Side-chain edits to a nanobody against YdeO

YdeO is a helix-turn-helix transcriptional regulator from Enterobacteriaceae. The site considered here is made of helices and neighbouring loops that present tyrosines, leucines and several basic side chains.

Target sequence: MLSVSGKVRNIVNMKLAHPWKLKDICDCLYISESLLKKKLKQEQTTFSQILLDARMQHAKNLIRVEGSVNKIAEQCGYASTSYFIYAFRKHFGNSPKRVSKEYRCQSHMGMNTGNTMNALAILLFANE

Starting nanobody sequence: QVQLQESGGGLVQPGGSLRLSCAASGFTSSNYEMSWVRQAPGEGREWVSDISWSSGRTFYADSVKGRFTIARDNVKNTLYLLMDSLKSDDTAVYYCARPKDEDRVPTGEEDFHWGQGTQVTVSS

In silico complex, binder last:
């Protein structure tokens, strides 16, 4: 049986860029907001934390293949790239630029394939 | 009605200090993640610091870490930004911000209530 937090995660993962509200999740699960909050608290999480975690993990995965931080922010449902960068660093402890650099250093043997390397270099300077 | 009113800006020399205040009304500020955000001329907004409503945990952008301190006074319902070792790059309008909805993750500027801003000018 899938946990309530697992159900919420599955719903938001269907379209991470969608501006999810708590009410939307409640409508999908046919329960009240108070009951959903109670069940998530019993699982030691919140709707906002689940959505944030899902979006940030998606962002981290996208850094491997997407050079434009603006595009990554959009695909994770952020309307402001500068706010996305701030939120990413708050979540992971490093900027998207720094994380991309570390990924590149660890996997340099696979990074010699044209514009992918140029896109990562552009990402590294997006935080100026 | 949610209202945020910044004050304490001014002209200061490099290396100087300022304390910004944000008087909050229409809500209890300790129930929200409160932020300081700045905007230099011709630039986009930069989130500089926030303080968690539940834990009091603070966070700072790399550009201000070690020089700025965010604090709140729950009795006065007021948020502060203590700025030390000011540099010319700190010149900006400083805004206090609160998320519009406690049940939704903010995604951009439209998801916040904003104050009017207070000007900080660091003149060499």
């Amino acid at each position: 049986m899938l946990s309530v937090s697992g159900k919420v995660r599955n719903i938001v993962n269907m379209k991470l860029a969608h501006p999810w509200k708590l009410k939307d999740i409640c409508d999908c699960l046919y329960i009240s907001e108070s009951l959903l909050k109670k069940k998530l608290k019993q699982e030691q999480t919140t709707f906002s934390q689940i959505l944030l975690d899902a979006r940030m993990q998606h962002a981290k995965n996208l850094i491997r293949v997407e050079g434009s931080v603006n595009k990554i922010a959009e695909q994770c449902g952020y309307a402001s790239t500068s706010y996305f960068i701030y939120a990413f660093r708050k979540h992971f402890g490093n900027s998207p630029k720094r994380v991309s650099k570390e990924y590149r250093c660890q996997s340099h043997m696979g990074m010699n394939t044209g514009n992918t390397m140029n896109a990562l270099a552009i990402l590294l300077f997006a935080n100026e | 009605q949610v209202q945020l009113q910044e004050s304490g800006g001014g002209l200061v020399q490099p290396g100087g200090s300022l304390r910004l205040s944000c008087a909050a009304s229409g809500f209890t500020s300790s129930n929200y993640e409160m932020s300081w955000v700045r905007q230099a001329p011709g630039e986009g907004r930069e989130w500089v610091s926030d303080i968690s409503w539940s834990s009091g945990r603070t966070f700072y952008a790399d550009s201000v870490k070690g020089r700025f301190t965010i604090a709140r006074d729950n009795v006065k319902n007021t948020l502060y930004l203590l700025m030390d070792s000011l540099k010319s790059d700190d010149t900006a309008v400083y805004y206090c911000a609160r998320p519009k909805d406690e049940d939704r993750v903010p995604t951009g500027e439209e998801d916040f209530h904003w104050g009017q801003g207070t000007q900080v000018t660091v003149s060499s």

Residues are numbered sequentially along each chain, not by an antibody scheme. All structures and binding effects described, however plausible, are computed rather than measured.

In the starting design, the binder's framework and first two variable loops, CDR1 and CDR2, meet the target around Tyr83, Tyr86, Arg89 and Lys90. CDR3 reaches target Lys21, Leu22 and Lys37, the patch formed by Ser48, Leu51 and Leu52, and the stretch from Gly77 to Tyr83. Each round edits the baseline, the best design so far, and edits are carried forward only when they improve on it.

Round 1 changes binder phenylalanine 59 to leucine, and the predicted hold on the target is looser than the baseline's. In CDR2, Phe59 lies against target Tyr86, Arg89 and Lys90, whereas leucine no longer reaches Arg89. Losses elsewhere include the backbone hydrogen bond from binder Arg45 to target Ser82. A smaller, branched side chain may cover this surface less well than a flat ring.

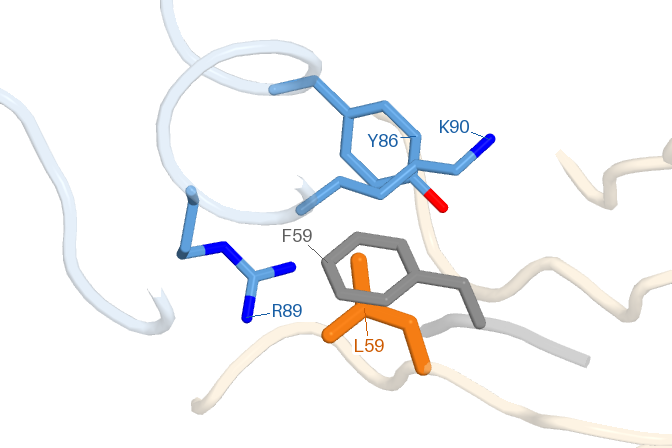
Phenylalanine 59 to leucine, with the old side chain in gray, the new one in orange, and target Tyr86, Arg89 and Lys90 in blue. Only one of the repeated predictions is pictured each time, with dashes for its possible hydrogen bonds; only those that persist from model to model count as bonds in the text.

Round 2 combines binder glutamate 33 to alanine, aspartate 103 to glutamine and proline 106 to serine. The complex is expected to form far less readily. Position 33, in CDR1, loses its salt bridge to target Lys90. Position 103, in CDR3, loses its salt bridge to target Lys37 and its packing against Leu22, while binder Ser106 still meets target Tyr83. Removing acidic partners of the lysines is a likely cause, although no edit is isolated.

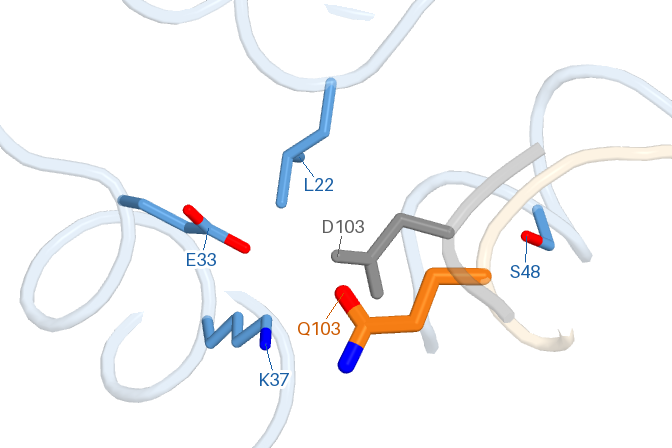
Aspartate 103 to glutamine, with target Leu22, Glu33, Lys37 and Ser48.

Round 3 changes aspartate 103 to glutamate, arginine 104 to tyrosine and glycine 108 to phenylalanine, all in CDR3. Predicted affinity declines sharply. Glu103 keeps the charge but trades the bridge to target Lys37 for a backbone hydrogen bond to Ser48, and Tyr104 leaves target Lys21. Phe108 settles against target Tyr78 and Ala79, while binder Thr107 loses its contact with target Gly77 and its backbone bond to Ser80. Together, the edits may unseat the loop.

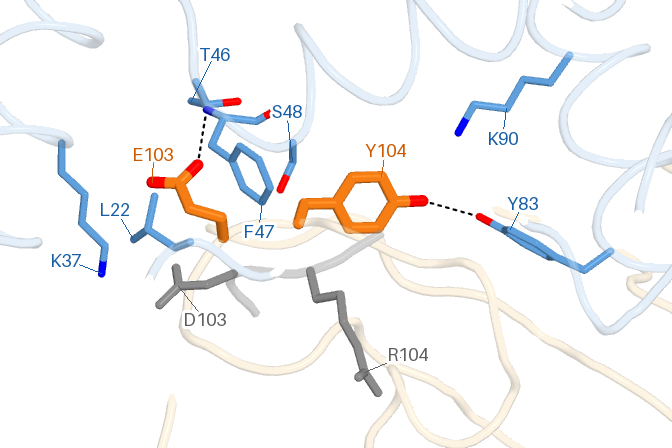
Aspartate 103 to glutamate and arginine 104 to tyrosine, with target residues including Leu22, Lys37 and Ser48.

Round 4 tests arginine 104 to tyrosine alone, and the modelled hold is neither firmer nor looser. Tyrosine rests against target Lys21, as arginine does, without placing a positive charge beside it. Relieving that repulsion appears insufficient for a gain, and the edit is not kept.

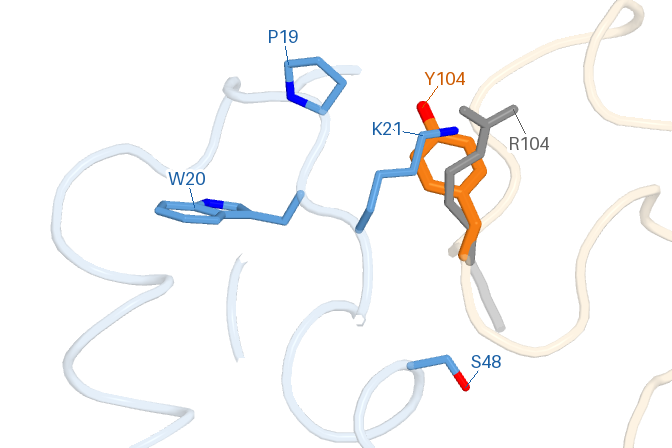
Arginine 104 to tyrosine, with target Pro19, Trp20, Lys21 and Ser48.

Round 5 changes phenylalanine 59 to tryptophan, and the complex is predicted to form about as readily. The larger ring contacts target Tyr86 and Lys90 but not Arg89. Binder Asp103 and Glu109 gain hydrogen bonds, while Arg45 and Asp50 lose backbone ones. Leucine touches the same target residues as tryptophan and fares worse, which suggests that a broad aromatic face matters more here than reaching Arg89.

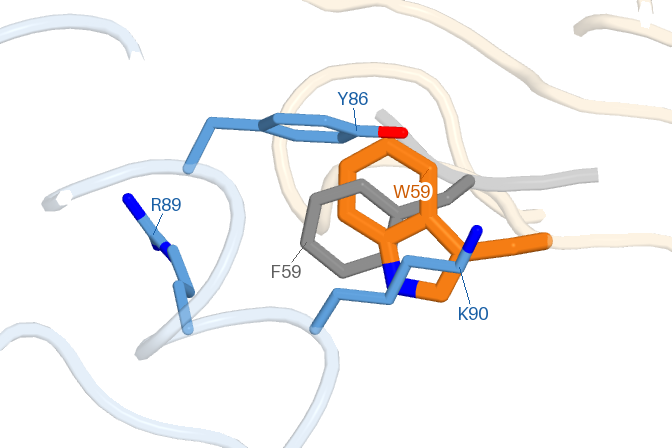
Phenylalanine 59 to tryptophan, with target Tyr86, Arg89 and Lys90.

Round 6 changes glycine 108 to arginine, and computed affinity declines. Glycine only grazes target Ala79, Ser80 and Tyr83, whereas arginine makes fuller contact with Ala79, so the contacts do not explain the decline. A long, positive side chain may be poorly suited to a site already rich in basic residues.

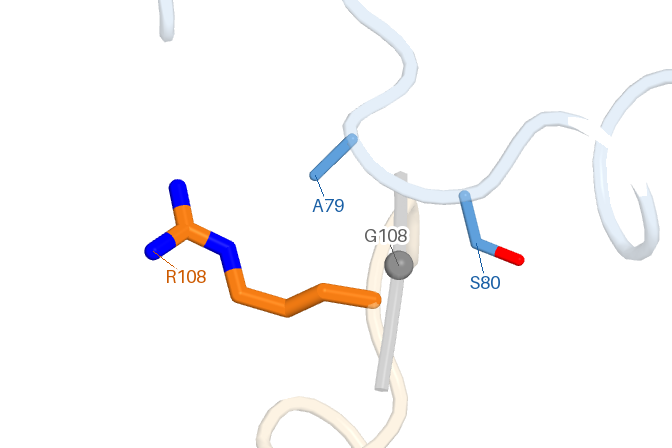
Glycine 108 to arginine, with target Ala79 and Ser80.

Round 7 combines binder glutamate 33 to serine, phenylalanine 59 to serine and aspartate 103 to glycine. Against the baseline, the predicted hold is far looser. Ser33 offers target Lys90 a hydrogen bond in place of a salt bridge, and Ser59 exchanges aromatic packing for a hydrogen bond to target Arg89. Gly103 gives up target Leu22 and Lys37, and binder Asp62 loses its bridge to Arg89. The small polar groups probably cannot replace so much charge pairing and buried surface.

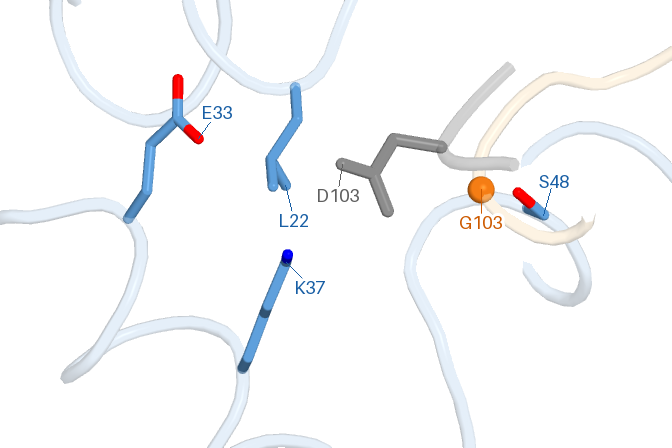
Aspartate 103 to glycine, with target Leu22, Glu33, Lys37 and Ser48.

Round 8 changes aspartate 50 to leucine, aspartate 103 to glycine and valine 105 to threonine. The complex is expected to form much less readily. Leu50, in CDR2, still touches target Tyr86 but loses the hydrogen bonding to it and the salt bridge to Lys90. Gly103 again leaves target Lys37 without its bridge. Thr105 hydrogen-bonds to the backbone of target Ser48 and keeps Leu52, but not Leu51. Lost charge pairs and reduced hydrophobic contact may both contribute.

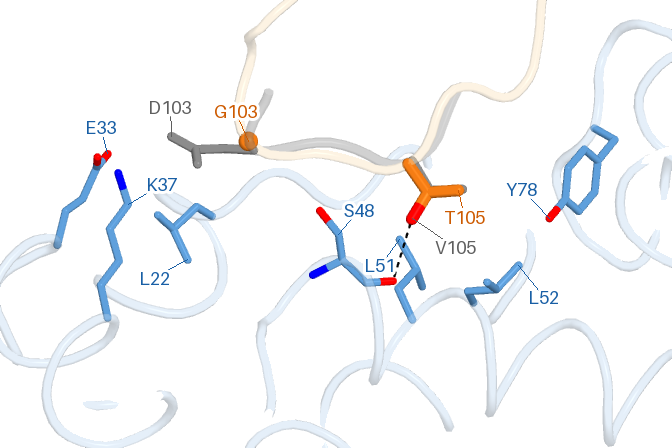
Valine 105 to threonine and aspartate 103 to glycine, with target residues including Leu22, Lys37, Ser48, Leu51 and Leu52.

Round 9 combines phenylalanine 59 to valine, valine 105 to tyrosine and glutamate 109 to aspartate. Predicted affinity declines. Val59 retains only target Lys90, Tyr105 meets target Ser48 and Leu52 but misses Leu51, and Asp109 just brushes target Ser80. Losing the ring at position 59 could be enough to account for this, as in round 1, so the effect of the tyrosine remains uncertain.

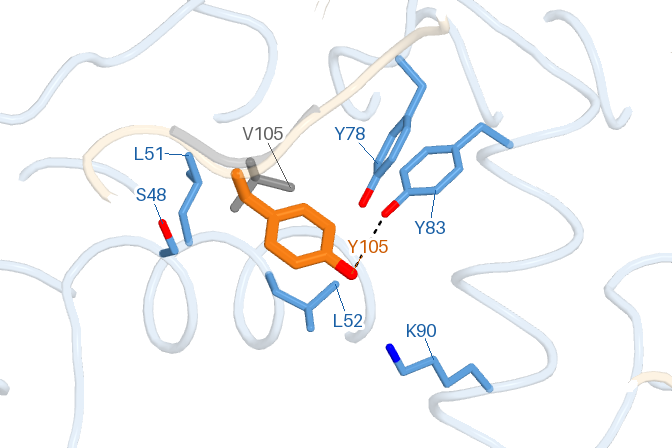
Valine 105 to tyrosine, with target residues including Ser48, Leu51, Leu52 and Tyr78.

Round 10 changes aspartate 103 to histidine, valine 105 to glutamate and phenylalanine 112 to isoleucine. The modelled hold is far looser. His103 makes a backbone hydrogen bond to target Ser48 but no bridge to Lys37. Glu105 keeps target Leu52 and hydrogen-bonds to Tyr83, losing Ser48 and Leu51, while Ile112 loses the packing against Tyr83. A charge beside the target's leucines is plausibly costly, but its effect cannot be separated from the other losses.

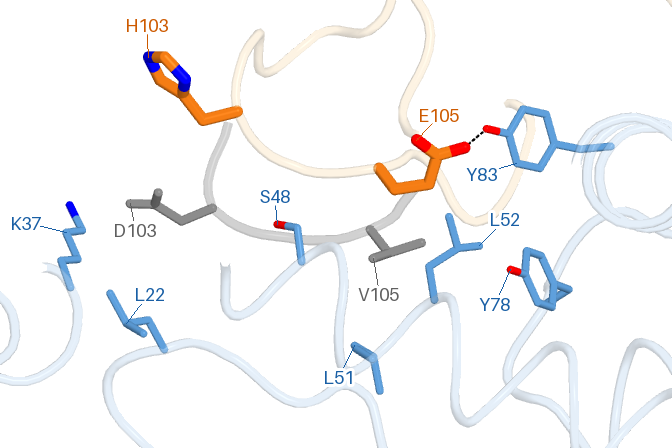
Valine 105 to glutamate and aspartate 103 to histidine, with target residues including Lys37, Ser48, Leu51, Leu52 and Tyr83.

Round 11 changes phenylalanine 59 to tyrosine, and the complex is predicted to form about as readily as the baseline's. Like tryptophan, tyrosine lies against target Tyr86 and Lys90, and binder Arg45 and Asp50 lose some contact at no evident cost. This supports a preference for an aromatic ring at position 59, with no apparent benefit from the hydroxyl.

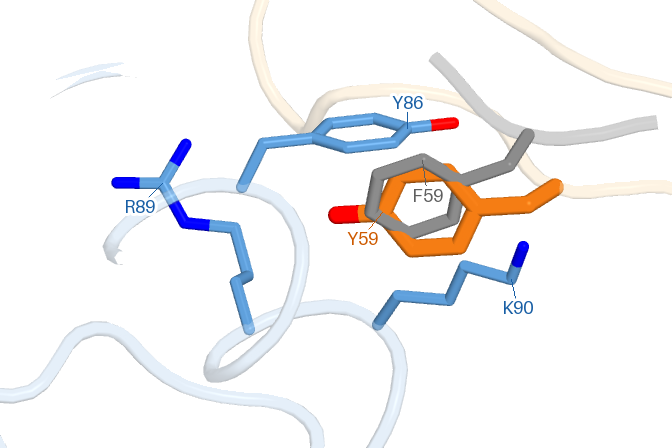
Phenylalanine 59 to tyrosine, with target Tyr86, Arg89 and Lys90.

Round 12 combines aspartate 103 to arginine, threonine 107 to serine and glycine 108 to serine. Computed affinity declines. Asp103 sits near both Lys37 and Glu33 of the target, and arginine switches the salt bridge to that glutamate while adding a backbone bond to target Leu22. Ser107 keeps the backbone bonds to target Ala79 and Ser80 but, lacking threonine's methyl group, has no contact with Gly77. Ser108 meets target Ala79. The new contacts apparently fail to offset the losses, though the responsible edit is unclear.

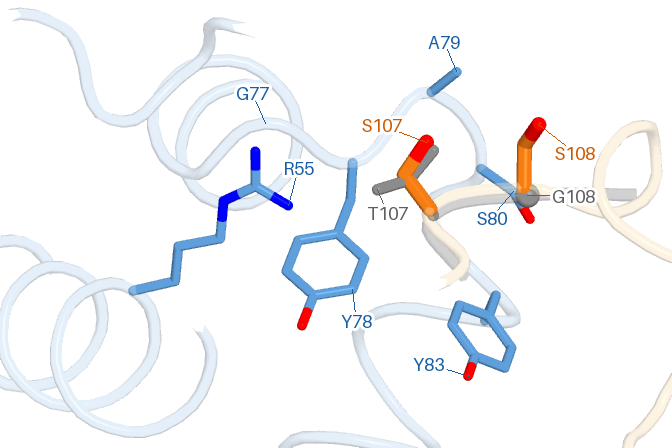
Threonine 107 to serine and glycine 108 to serine, with target residues including Gly77, Tyr78, Ala79 and Ser80.

Round 13 changes phenylalanine 112 to threonine, and the predicted hold is looser. Phe112, late in CDR3, leans on target Tyr83, whereas threonine makes no lasting contact. A short polar side chain probably leaves that ring less well covered. The baseline is still the starting design.

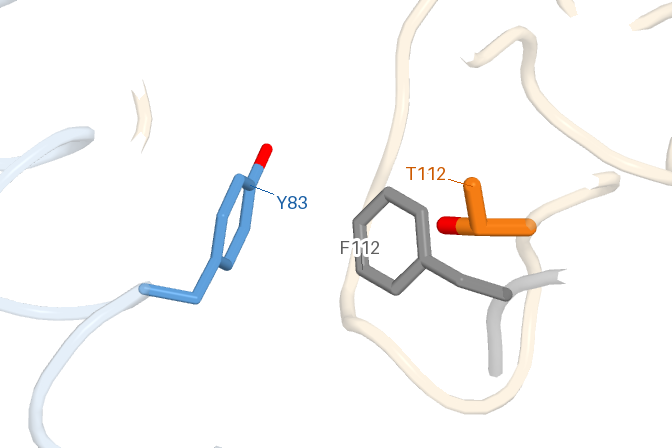
Phenylalanine 112 to threonine, with target Tyr83.

Round 14 changes arginine 104 to glutamate, glycine 108 to alanine and phenylalanine 112 to leucine. The complex is expected to form more readily, and all three edits enter the baseline. Glu104 turns a like-charge approach to target Lys21 into a salt bridge, and Ala108 rests against target Ala79. Leu112 only skims target Tyr83, but binder Glu109 now lies against that ring and hydrogen-bonds to target Ser80 and Ser82. These gains seem to outweigh contacts lost by binder Arg45, Asp50 and Asp62, although no single edit can take the credit.

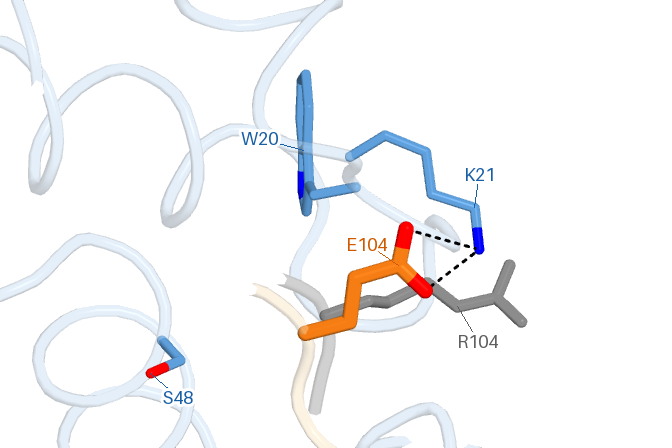
Arginine 104 to glutamate, with target Trp20, Lys21 and Ser48.

Round 15 changes valine 105 to methionine. Predicted affinity improves over the new baseline, and the edit is kept. Methionine retains target Ser48, Leu51 and Leu52 and extends to Arg55 and Tyr78. Its flexible, nonpolar chain probably fits this patch better than threonine, tyrosine or glutamate, each of which misses Leu51. Binder Asp103 also gains packing against target Lys37, and Glu104 exchanges its salt bridge to target Lys21 for a hydrogen bond to the Leu22 backbone.

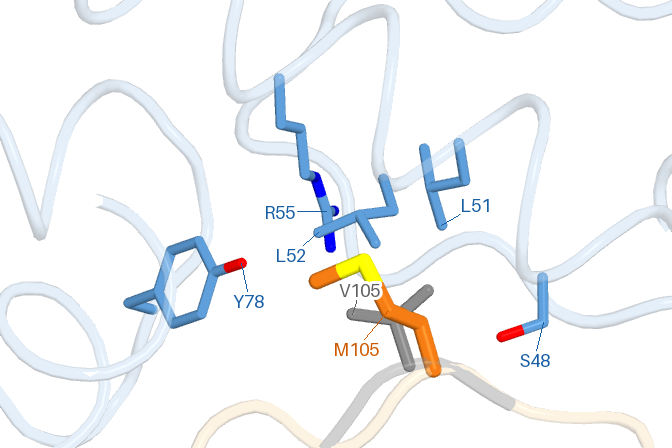
Valine 105 to methionine, with target Ser48, Leu51, Leu52, Arg55 and Tyr78.

The best design overall carries arginine 104 to glutamate, valine 105 to methionine, glycine 108 to alanine and phenylalanine 112 to leucine. It is predicted to bind far better than the starting design, and its interface is modelled with confidence.

Final nanobody sequence: QVQLQESGGGLVQPGGSLRLSCAASGFTSSNYEMSWVRQAPGEGREWVSDISWSSGRTFYADSVKGRFTIARDNVKNTLYLLMDSLKSDDTAVYYCARPKDEDEMPTAEEDLHWGQGTQVTVSS

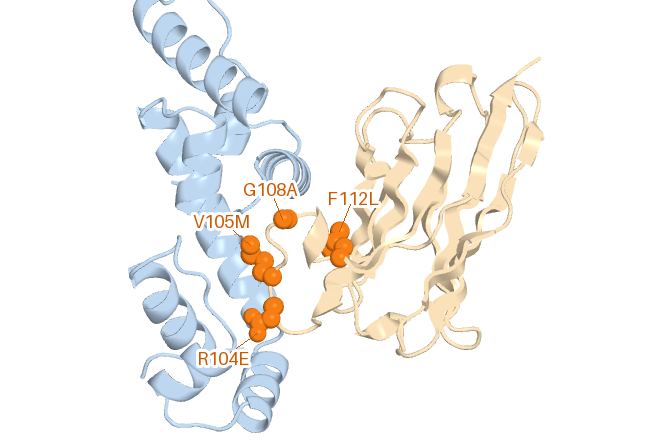
The whole final complex, with the target in pale blue, the binder in pale orange and the side chains that differ from the start as orange spheres.

For this target, the predictions favor a binder that sets acidic side chains against the basic residues of the site. Binder Glu33 and Asp50 pair with target Lys90, Asp62 with target Arg89, and Glu102 and Asp103 with target Lys37. Every variant that replaces Asp103 fares worse, though always alongside other edits. Glutamate at 104 suits the area around target Lys21, even without a persistent salt bridge.

The predictions also favor a long, flexible, nonpolar residue at binder position 105, the only gain traced to a single edit, and an aromatic ring at 59. Binder Trp47 and Pro106 cover target Tyr83, while Thr107 and Glu109 hydrogen-bond along the target stretch from Ala79 to Ser82. Alanine at 108 and leucine at 112 fit within the best combination. The clearest choices to avoid are leucine at 59, arginine at 108, threonine at 112, and sets of edits that strip the acidic partners from the target's lysines.